Target, a DUF4974 domain-containing protein from Paludibacter: MNYRKWTLTFFFITTFTVAQSQNIGKTKLEWNYNGTLDNVLKAIGDDYNIHFVYDSLQLQNINVTYYAFEENTLSRLFDEWKNQWNLFSYVEKDRTVLITNKPLTHNERKERITELTKK

Starting antibody Fv, VH and VL: VH: QVQLVQSGAEVKKPGSSVKVSCKASGGSFDSSSVYISWVRQAPGQGLEWMGGIRPYYDLINYAQKFQGRVTITADESTSTAYMELSSLRSEDTAVYYCARFNRKTKEQVWGQGTTVTVSS VL: DIQMTQSPSSVSTSVGDRVTITCRASQDVGKRFAWYQQKPGKAPKLLIYDVTKLQSGVPSRFSGSGSGTDFTLTISTLQPEDFATYYCQQSVGASPTFGGGTKVDIK

Predicted starting complex, target first:
């Protein structure tokens, strides 16, 4: 990548959370995120009102940098995670995104969400 | 209501390091909406962003110019942010500001500035 | 880095005058654009964010306009407390950058 790193600093408005709001996969990142994927997902989740469900141990050793000027959407990030780290992203109801290290059936996703949100 | 108080002026020799502190009172760094930035201003010159931190998430960004020389940290328990600049040169002589932004409320507060003078 | 070019670098003016300051970005910054005021010996103060939105407590004589690469700060009726240096800022890039400043002096 030939471009210099860019950082949005203080001024950005989080996404609005209207019931008729956009598809989660179309969410465009308007901040710069640099850190472990675990920490980055916590920030993105709060910033855009998305409930990410995952095993934090699986994401603590993955470092990512996403710049707002790159116009990244979450769907692009989901594809990147799958291609780079074999992570599977499932958009579920109630603005929930399950991230797993293997493909899951619909019933397995429900079970995994319950397991990971317990405690 | 939030105030940021920075550490006092420093005189440093080339090649040394300086660590500037920025303590919040009347508010804290433990909110997920809080960003802390460091901005410097050389005498008679404009503003230059150095880096920033989201302490709640432990997410840290540095301006490329300062990558490798600047370290930004925060201690949420004391509501204090720190900026350390190493391998100082005379052109690092500047006033160093910290600024706190709350993304939710849009509140922005600046510290009073810390003068760092680098001379032999 | 996105370069921000302010014009003029200084202006000598009188209380009651209309003051216009311009800023051009080297590339499209959308609405991630702000104006700051700085008085001697003081930290910068945010005036306008998202191009046109006044920060809380900023008088309505300040206004911002523009889009894309060209932006303007206007002070409709200059007051004595408005003599200061003004900076534009973009926050689209990896690093926010500031313009070189416009000093507004009494004449």
């Amino acid at each position: 990548m030939n471009y210099r790193k860019w950082t949005l600093t203080f001024f950005f408005i989080t996404t609005f959370t209207v019931a008729q709001s956009q598809n989660i996969g179309k969410t465009k990142l308007e901040w710069n995120y640099n850190g472990t994927l675990d920490n980055v997902l916590k920030a993105i989740g709060d910033d855009y009102n998305i409930h990410f469900v995952y095993d934090s141990l699986q994401l603590q050793n993955i470092n990512v940098t996403y710049y707002a000027f790159e116009e990244n959407t979450l769907s692009r990030l989901f594809d990147e995670w799958k291609n780079q780290w074999n992570l599977f992203s499932y958009v579920e109801k109630d603005r929930t995104v399950l991230i797993t290290n293997k493909p899951l059936t619909h019933n397995e996703r429900k079970e995994r969400i319950t397991e990971l949100t317990k405690k | 209501q939030v105030q940021l108080v920075q550490s006092g002026a420093e005189v440093k020799k080339p090649g040394s390091s300086v660590k500037v502190s920025c303590k919040a009172s009347g508010g804290s760094f433990d909110s997920s909406s809080v960003y802390i930035s460091w901005v410097r201003q050389a005498p008679g010159q404009g503003l230059e962003w150095m880096g920033g931190i989201r302490p709640y998430y432990d997410l840290i960004n540095y301006a490329q110019k300062f990558q490798g020389r600047v370290t930004i940290t925060a201690d949420e328990s004391t509501s204090t942010a720190y900026m350390e600049l190493s391998s100082l040169r005379s052109e690092d002589t500047a006033v160093y500001y910290c600024a706190r932004f709350n993304r939710k409320t849009k509140e922005q507060v600046w510290g009073q500035g810390t003068t760092v003078t680098v001379s032999s | 880095d996105i370069q921000m070019t302010q014009s003029p670098s200084s202006v000598s003016t009188s209380v009651g005058d209309r003051v216009t300051i311009t800023c051009r970005a080297s590339q499209d910054v959308g609405k991630r654009f702000a104006w700051y005021q700085q008085k001697p010996g003081k930290a910068p103060k945010l005036l306008i964010y998202d191009v046109t939105k006044l920060q809380s407590g900023v008088p309505s004589r300040f206004s911002g306009s523009g889009s894309g690469t060209d932006f303007t700060l206007t002070i409709s009726t200059l007051q004595p407390e408005d003599f200061a240096t003004y900076y534009c800022q973009q926050s689209v890039g990896a690093s926010p950058t500031f313009g070189g400043g416009t000093k507004v002096d009494i004449k």

The site spanned a helical patch of the target (N39, V40, K42, A43, D46 and D47), the stretch from E30 to G35, and a neighbouring segment around Y67, A68 and F69. Binder residues carry the prefix H: for the heavy chain or L: for the light chain, and unprefixed residues belong to the target. Numbering runs sequentially along each chain and follows no antibody scheme.

At the start, CDR-H2 lay against the helical patch, CDR-H1 and CDR-H3 met W31, and the light chain reached E30 and Y67. All structures and binding effects here came from computation, not experiment. Each design was built on and compared with the best one so far, called the parent.

## Design 1: L:G93F

L:G93, in CDR-L3, only grazed target N32 and F69. Once L:G93F was made, the predicted interaction was severely undermined. The variant could not be placed reliably on the target, so its contacts were unknown. Glycine takes little room and allows unusual backbone angles, and the loop may have needed either property.

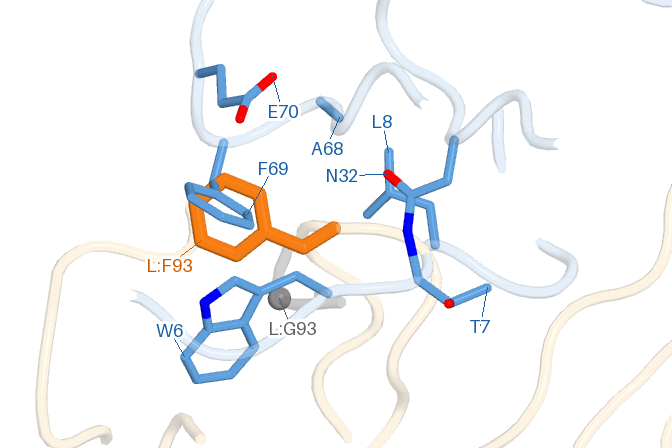
L:G93F laid onto the parent's pose near target N32, A68 and F69, with the old side chain gray, the new one orange and target residues blue. Each close-up shows one of several predicted models, with close polar atoms joined by dashes; the text follows the consensus of the predictions, so the two can differ.

## Design 2: H:Y57G/L:G93Y

H:Y57, in CDR-H2, rested against target K42, A43 and D46 and hydrogen-bonded to D46 and, through backbone, N39. L:G93 lay lightly against N32 and F69. When assessed, the double variant fell far below the parent in predicted binding. Again no trustworthy pose emerged. Stripping a ring from the helix and crowding CDR-L3 were both plausible causes, and the pairing could not separate them.

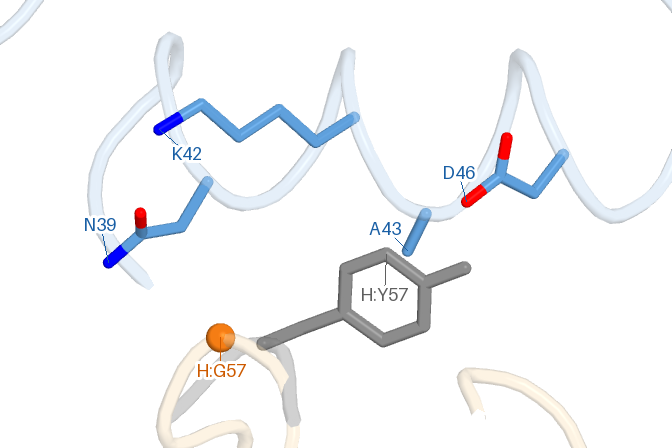
H:Y57G laid onto the parent's pose, beside target N39, K42, A43 and D46.

## Design 3: H:S37G/L:G93D

H:S37, in CDR-H1, had no lasting contact with the target, while L:G93 skimmed N32 and F69. This variant was expected to bind more weakly than the parent. The binder moved, but H:G37 stayed out of contact and L:D93 brushed the same residues as glycine had. The contacts left the loss unexplained, and either substitution could have contributed.

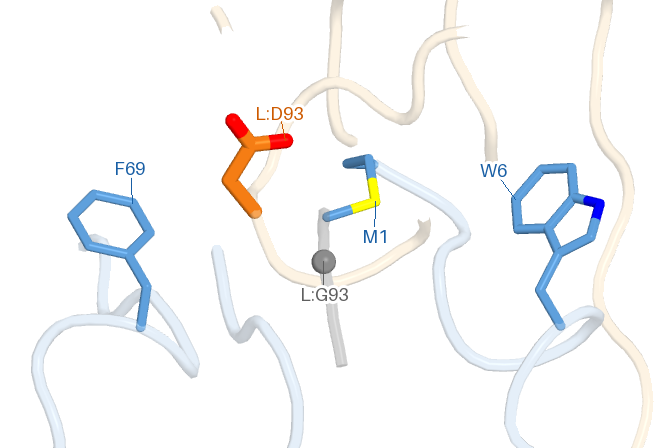
L:G93D with target M1, W6 and F69.

## Design 4: H:F101V

H:F101, in CDR-H3, made only glancing contact with target F12 and W31. Against the target, the H:F101V variant was predicted to perform better than the parent, and it became the new parent.

The valine made no persistent contact, the binder settled differently, and H:R103 lost its packing against D47 while keeping the salt bridge. No new contact accounted for the gain. A smaller side chain may have let the loop sit more comfortably.

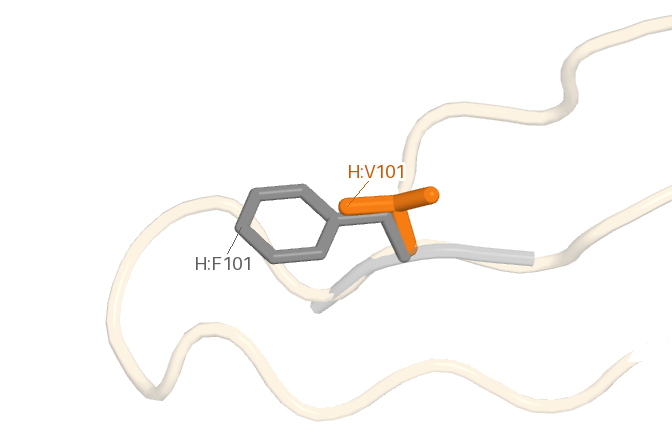
H:F101V, with the old binder laid onto the new pose and no target residue near enough to draw.

## Design 5: H:N61R/L:G30Q

H:N61, in CDR-H2, lightly touched target N32 and N34, and L:G30, in CDR-L1, had no regular partner. With H:N61R/L:G30Q on the binder, computed binding was down sharply from the parent.

In an altered pose, the arginine pressed against N32, N34 and Y67, and the glutamine just reached A68 and E71. More contact thus did not mean a better prediction. One or both longer side chains may have displaced the binder from a better fit.

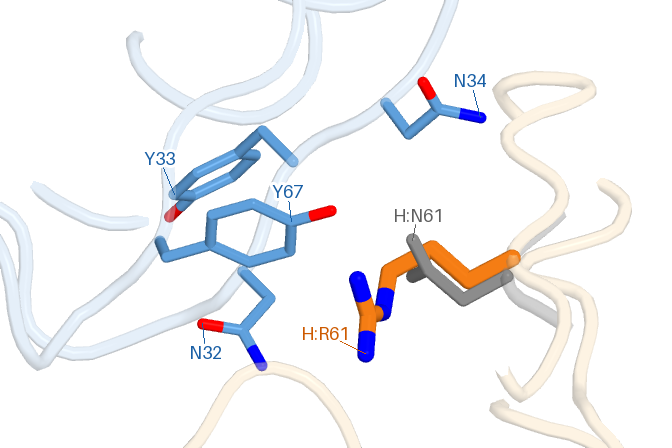
H:N61R among target N32, Y33, N34 and Y67.

## Design 6: L:V92I

L:V92, in CDR-L3, sat against target F69. After L:V92I, the binder showed rough parity in predicted affinity with the parent, which was retained.

As the binder repositioned, the isoleucine left F69 and only grazed R4. H:I60 gained a backbone-to-backbone hydrogen bond with N34, while L:R32 lost its packing against E30. These gains and losses may have cancelled.

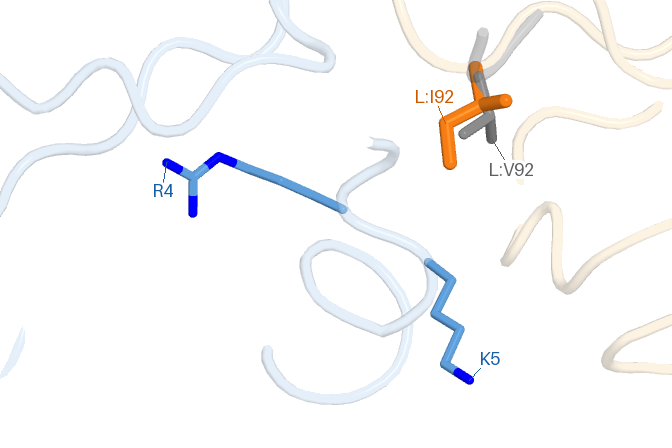
L:V92I near target R4 and K5, with the old binder laid onto the new pose.

## Design 7: H:Y57Q

In this parent, H:Y57 covered target K42, A43 and D46 and hydrogen-bonded to D46. Once H:Y57Q was made, the modelled interaction was greatly weakened.

Glutamine kept the hydrogen bond and the contacts with K42 and A43, but no longer lay against D46. The binder shifted, bringing H:S32 to D46 and H:Y56 to K42 and breaking the backbone hydrogen bond between H:I60 and N34. A hydrogen bond to D46 was apparently not enough; the flat, rigid ring probably also helped seat CDR-H2.

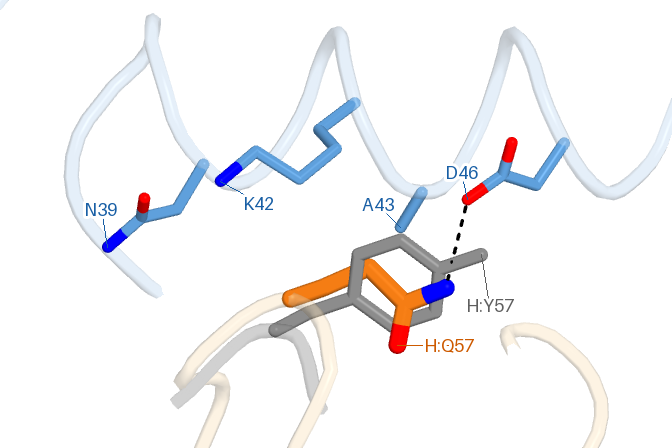
H:Y57Q beside target N39, K42, A43 and D46.

## Design 8: L:R32H

L:R32, in CDR-L1, lay against target E30, forming a salt bridge with its side chain and a hydrogen bond to its backbone. On assessment, the L:R32H variant was predicted to underperform the parent. The pose changed, and histidine held no stable contact. Being shorter and mostly uncharged at neutral pH, it was probably a poor partner for this glutamate.

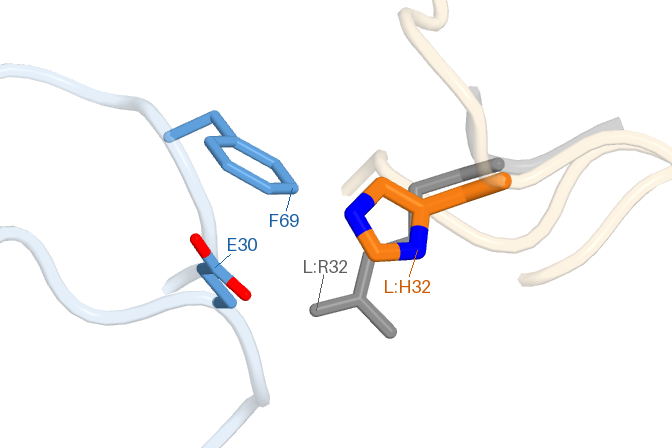
L:R32H near target E30 and F69, with the old binder laid onto the new pose.

## Design 9: H:R103K

H:R103, in CDR-H3, leaned on target W31 and formed a salt bridge with D47. One would have expected the H:R103K variant to bind more weakly than the parent.

Lysine kept both interactions in a shifted pose, so the contacts alone did not explain the drop. Arginine's flat guanidinium group can stack on an aromatic ring and offer several hydrogen bonds to a carboxylate, which may have suited this spot better than an amine.

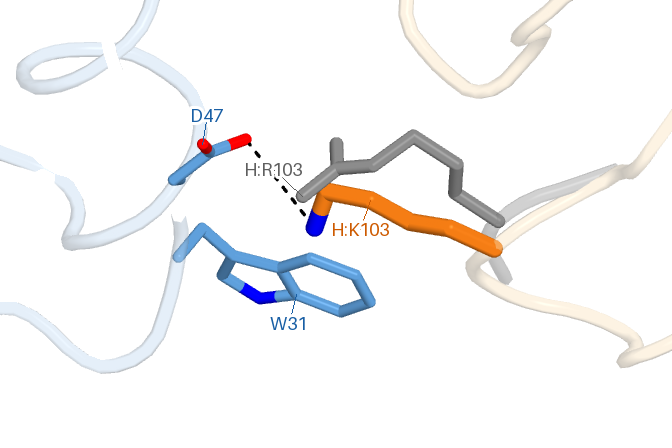
H:R103K with target W31 and D47.

## Design 10: L:V92A/L:P96Y

Both positions lay in CDR-L3, where L:V92 contacted target F69 and L:P96 had no consistent partner in this parent. Against the target, the variant did better than the parent in the predictions, and both substitutions were carried forward.

L:A92 stayed against F69 and formed backbone-to-backbone hydrogen bonds with A68 and F69, while L:Y96 met N32 and hydrogen-bonded to it. The binder moved, and L:R32 lost its packing against E30. Alanine may have allowed a closer backbone approach while tyrosine bridged a gap, but this design could not divide the credit.

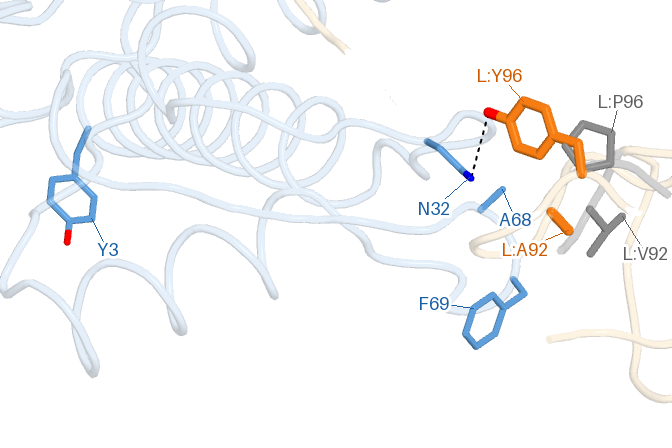
L:V92A/L:P96Y with target N32, A68 and F69.

## Design 11: H:R103I

In the new parent, H:R103 still lay against target W31 and paired with D47. With H:R103I, predicted binding was down from the parent. Isoleucine kept the W31 contact but could not form the salt bridge. Taken with the lysine result, this suggested that the site favored both the charge and the shape of arginine.

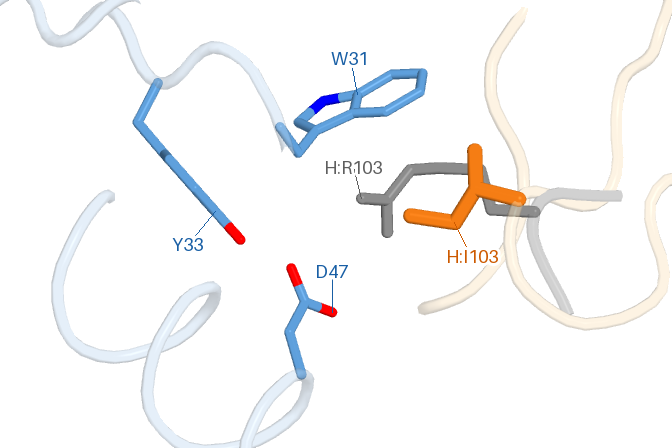
H:R103I near target W31, Y33 and D47.

## Design 12: H:R103L/L:A94W

H:R103 engaged target W31 and D47, and L:A94, in CDR-L3, rested on Y67. After H:R103L/L:A94W, the binder showed a large loss in predicted affinity relative to the parent.

Leucine retained W31 but gave up the salt bridge, and tryptophan found no partner beyond Y67. The drop exceeded that with H:R103I, hinting that the bulky tryptophan added a cost, although neither substitution was tested alone.

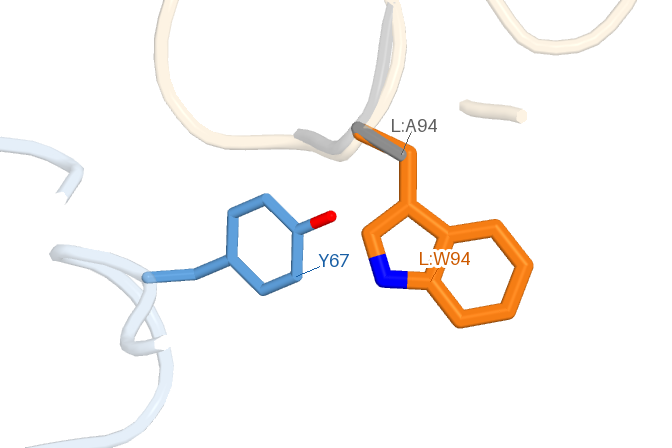
L:A94W beside target Y67, with the old binder laid onto the new pose.

## Design 13: L:R32K/L:A92Y

L:R32 now contacted target W31 and A68 and hydrogen-bonded to the E30 backbone. L:A92 lay against F69, with backbone hydrogen bonds to A68 and F69. Once L:R32K/L:A92Y was made, the predicted interaction was strengthened, and this design became the parent.

Lysine kept the bond to the E30 backbone and lay along E30 instead of W31 and A68. Tyrosine stayed against F69 without the backbone bonds that alanine had made. Aromatic contact with F69, a better fit at E30, or both may have outweighed that loss.

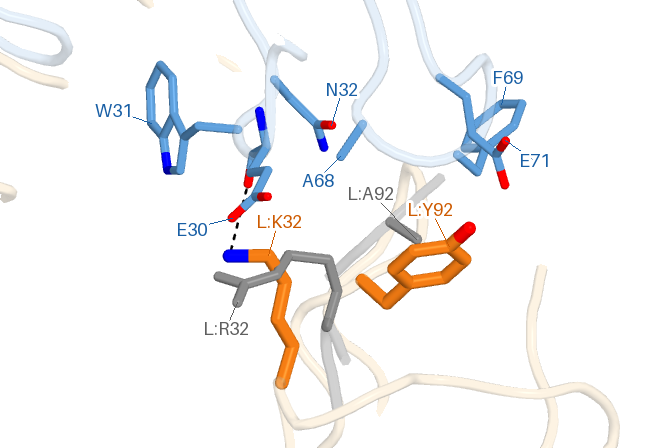
L:R32K/L:A92Y with target E30, W31, A68 and F69.

## Design 14: L:S91Y/L:Y92Q

In CDR-L3, L:S91 had no sustained target contact, and L:Y92 sat against F69. When assessed, the variant was predicted to perform much like the parent, so neither substitution was kept.

L:Y91 brushed W31, and L:Q92 made only faint contact with N32, A68 and F69. L:K32 gained packing against W31 as H:R103 lost it. Position 92 thus seemed not to require a ring, at least with a tyrosine next door.

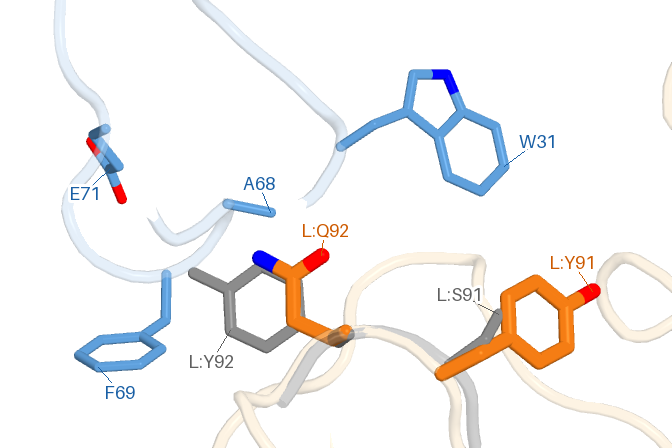
L:S91Y/L:Y92Q near target W31, A68, F69 and E71.

## Design 15: L:Y96P

L:Y96 by now touched target W31 and N32 only lightly, and this substitution restored the starting proline. The L:Y96P variant was expected to bind less tightly than the parent.

Proline stayed clear of the target, the binder shifted, and L:A94 gained a backbone hydrogen bond to N32. This reversal isolated a benefit of tyrosine in this parent. Given its light contacts, it may have acted partly by shaping CDR-L3.

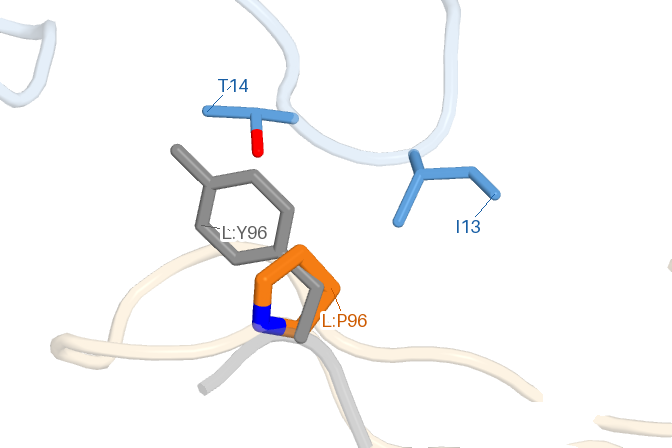
L:Y96P near target I13 and T14, with the old binder laid onto the new pose.

## Design 16: H:Y57W/L:G93L

H:Y57 covered target K42, A43 and D46, with a hydrogen bond to D46 and a backbone one to N39. L:G93 now made a backbone hydrogen bond to N32. Against the target, the variant was predicted to perform worse than the parent.

Tryptophan kept the packing and leucine met A68, but those hydrogen bonds all disappeared. As the binder moved, H:L59 left N39 and V40 for Y33, and H:I60 lost its bond to N34. New contacts of H:S32 with D46 and H:N61 with W31 apparently did not compensate. Either larger side chain could have unseated the binder.

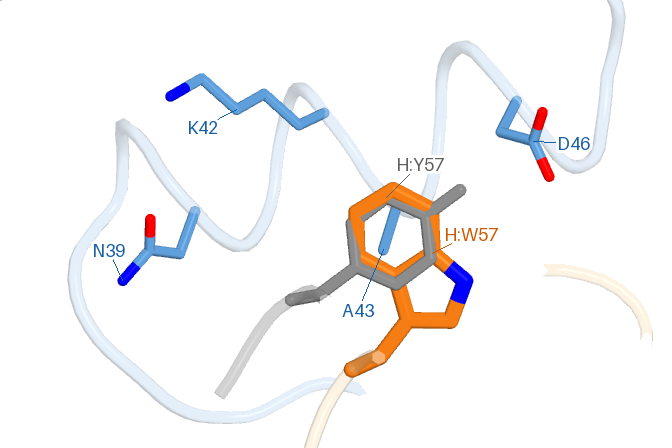
H:Y57W beside target N39, K42, A43 and D46.

## Design 17: H:Y35R

H:Y35, in CDR-H1, lay against target W31. With H:Y35R on the binder, computed binding was far below that of the parent.

Arginine also reached W31, but the interface rearranged. H:L59 met Y33, H:N61 met W31 and H:Q67 hydrogen-bonded to Y67. Meanwhile H:R103 came off W31, and the hydrogen bonds from H:I60 to N34 and L:K32 to E30 were lost. A neutral ring probably suited this spot better than another positive charge near those already surrounding W31.

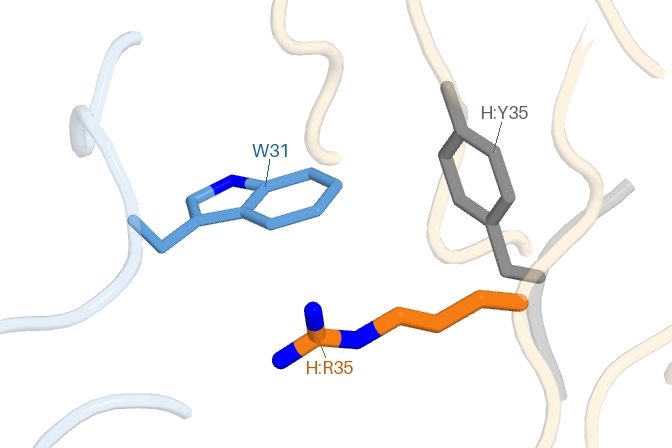
H:Y35R against target W31.

## What the predictions favored

The best design overall was design 13: VH: QVQLVQSGAEVKKPGSSVKVSCKASGGSFDSSSVYISWVRQAPGQGLEWMGGIRPYYDLINYAQKFQGRVTITADESTSTAYMELSSLRSEDTAVYYCARVNRKTKEQVWGQGTTVTVSS VL: DIQMTQSPSSVSTSVGDRVTITCRASQDVGKKFAWYQQKPGKAPKLLIYDVTKLQSGVPSRFSGSGSGTDFTLTISTLQPEDFATYYCQQSYGASYTFGGGTKVDIK

It differed from the start by H:F101V/L:R32K/L:V92Y/L:P96Y, had a confidently modelled interface, and was predicted to bind far better.

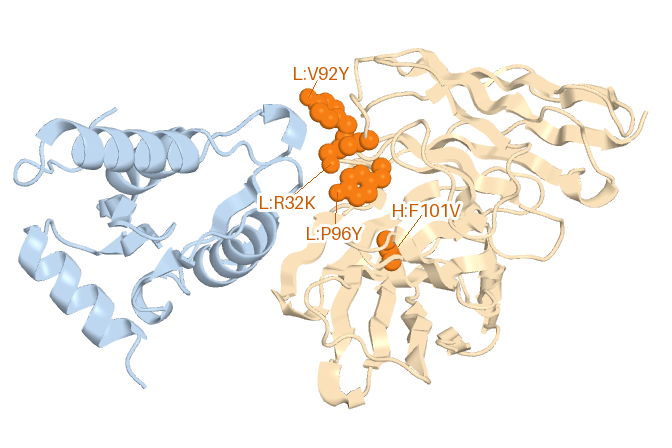
The final complex, with the target pale blue, the binder pale orange and side chains that differ from the start as orange spheres.

On the heavy chain, the predictions favored tyrosine at H:57, offering a ring to the target helix and a hydroxyl to D46. They also favored tyrosine at H:35 against W31, arginine at H:103 spanning W31 and D47, and valine over phenylalanine at H:101. H:R54 (at W31 and D47), H:L59 (at N39 and V40) and H:I60 (at N34) also carried the interface, but were never varied.

On the light chain, they favored a long, positive side chain at L:32 to reach E30, and tyrosine over proline at L:96. L:92, facing F69, was more permissive, with tyrosine in the best design. Glycine at L:93 was never bettered, and alanine remained at L:94 against Y67.

The predictions argued against replacing H:Y35, H:Y57 or H:R103, even with residues that kept their main contacts, and against histidine at L:32 or bulk at L:93. On the weaker evidence of paired substitutions, they also discouraged large side chains at L:94, H:61 and L:30.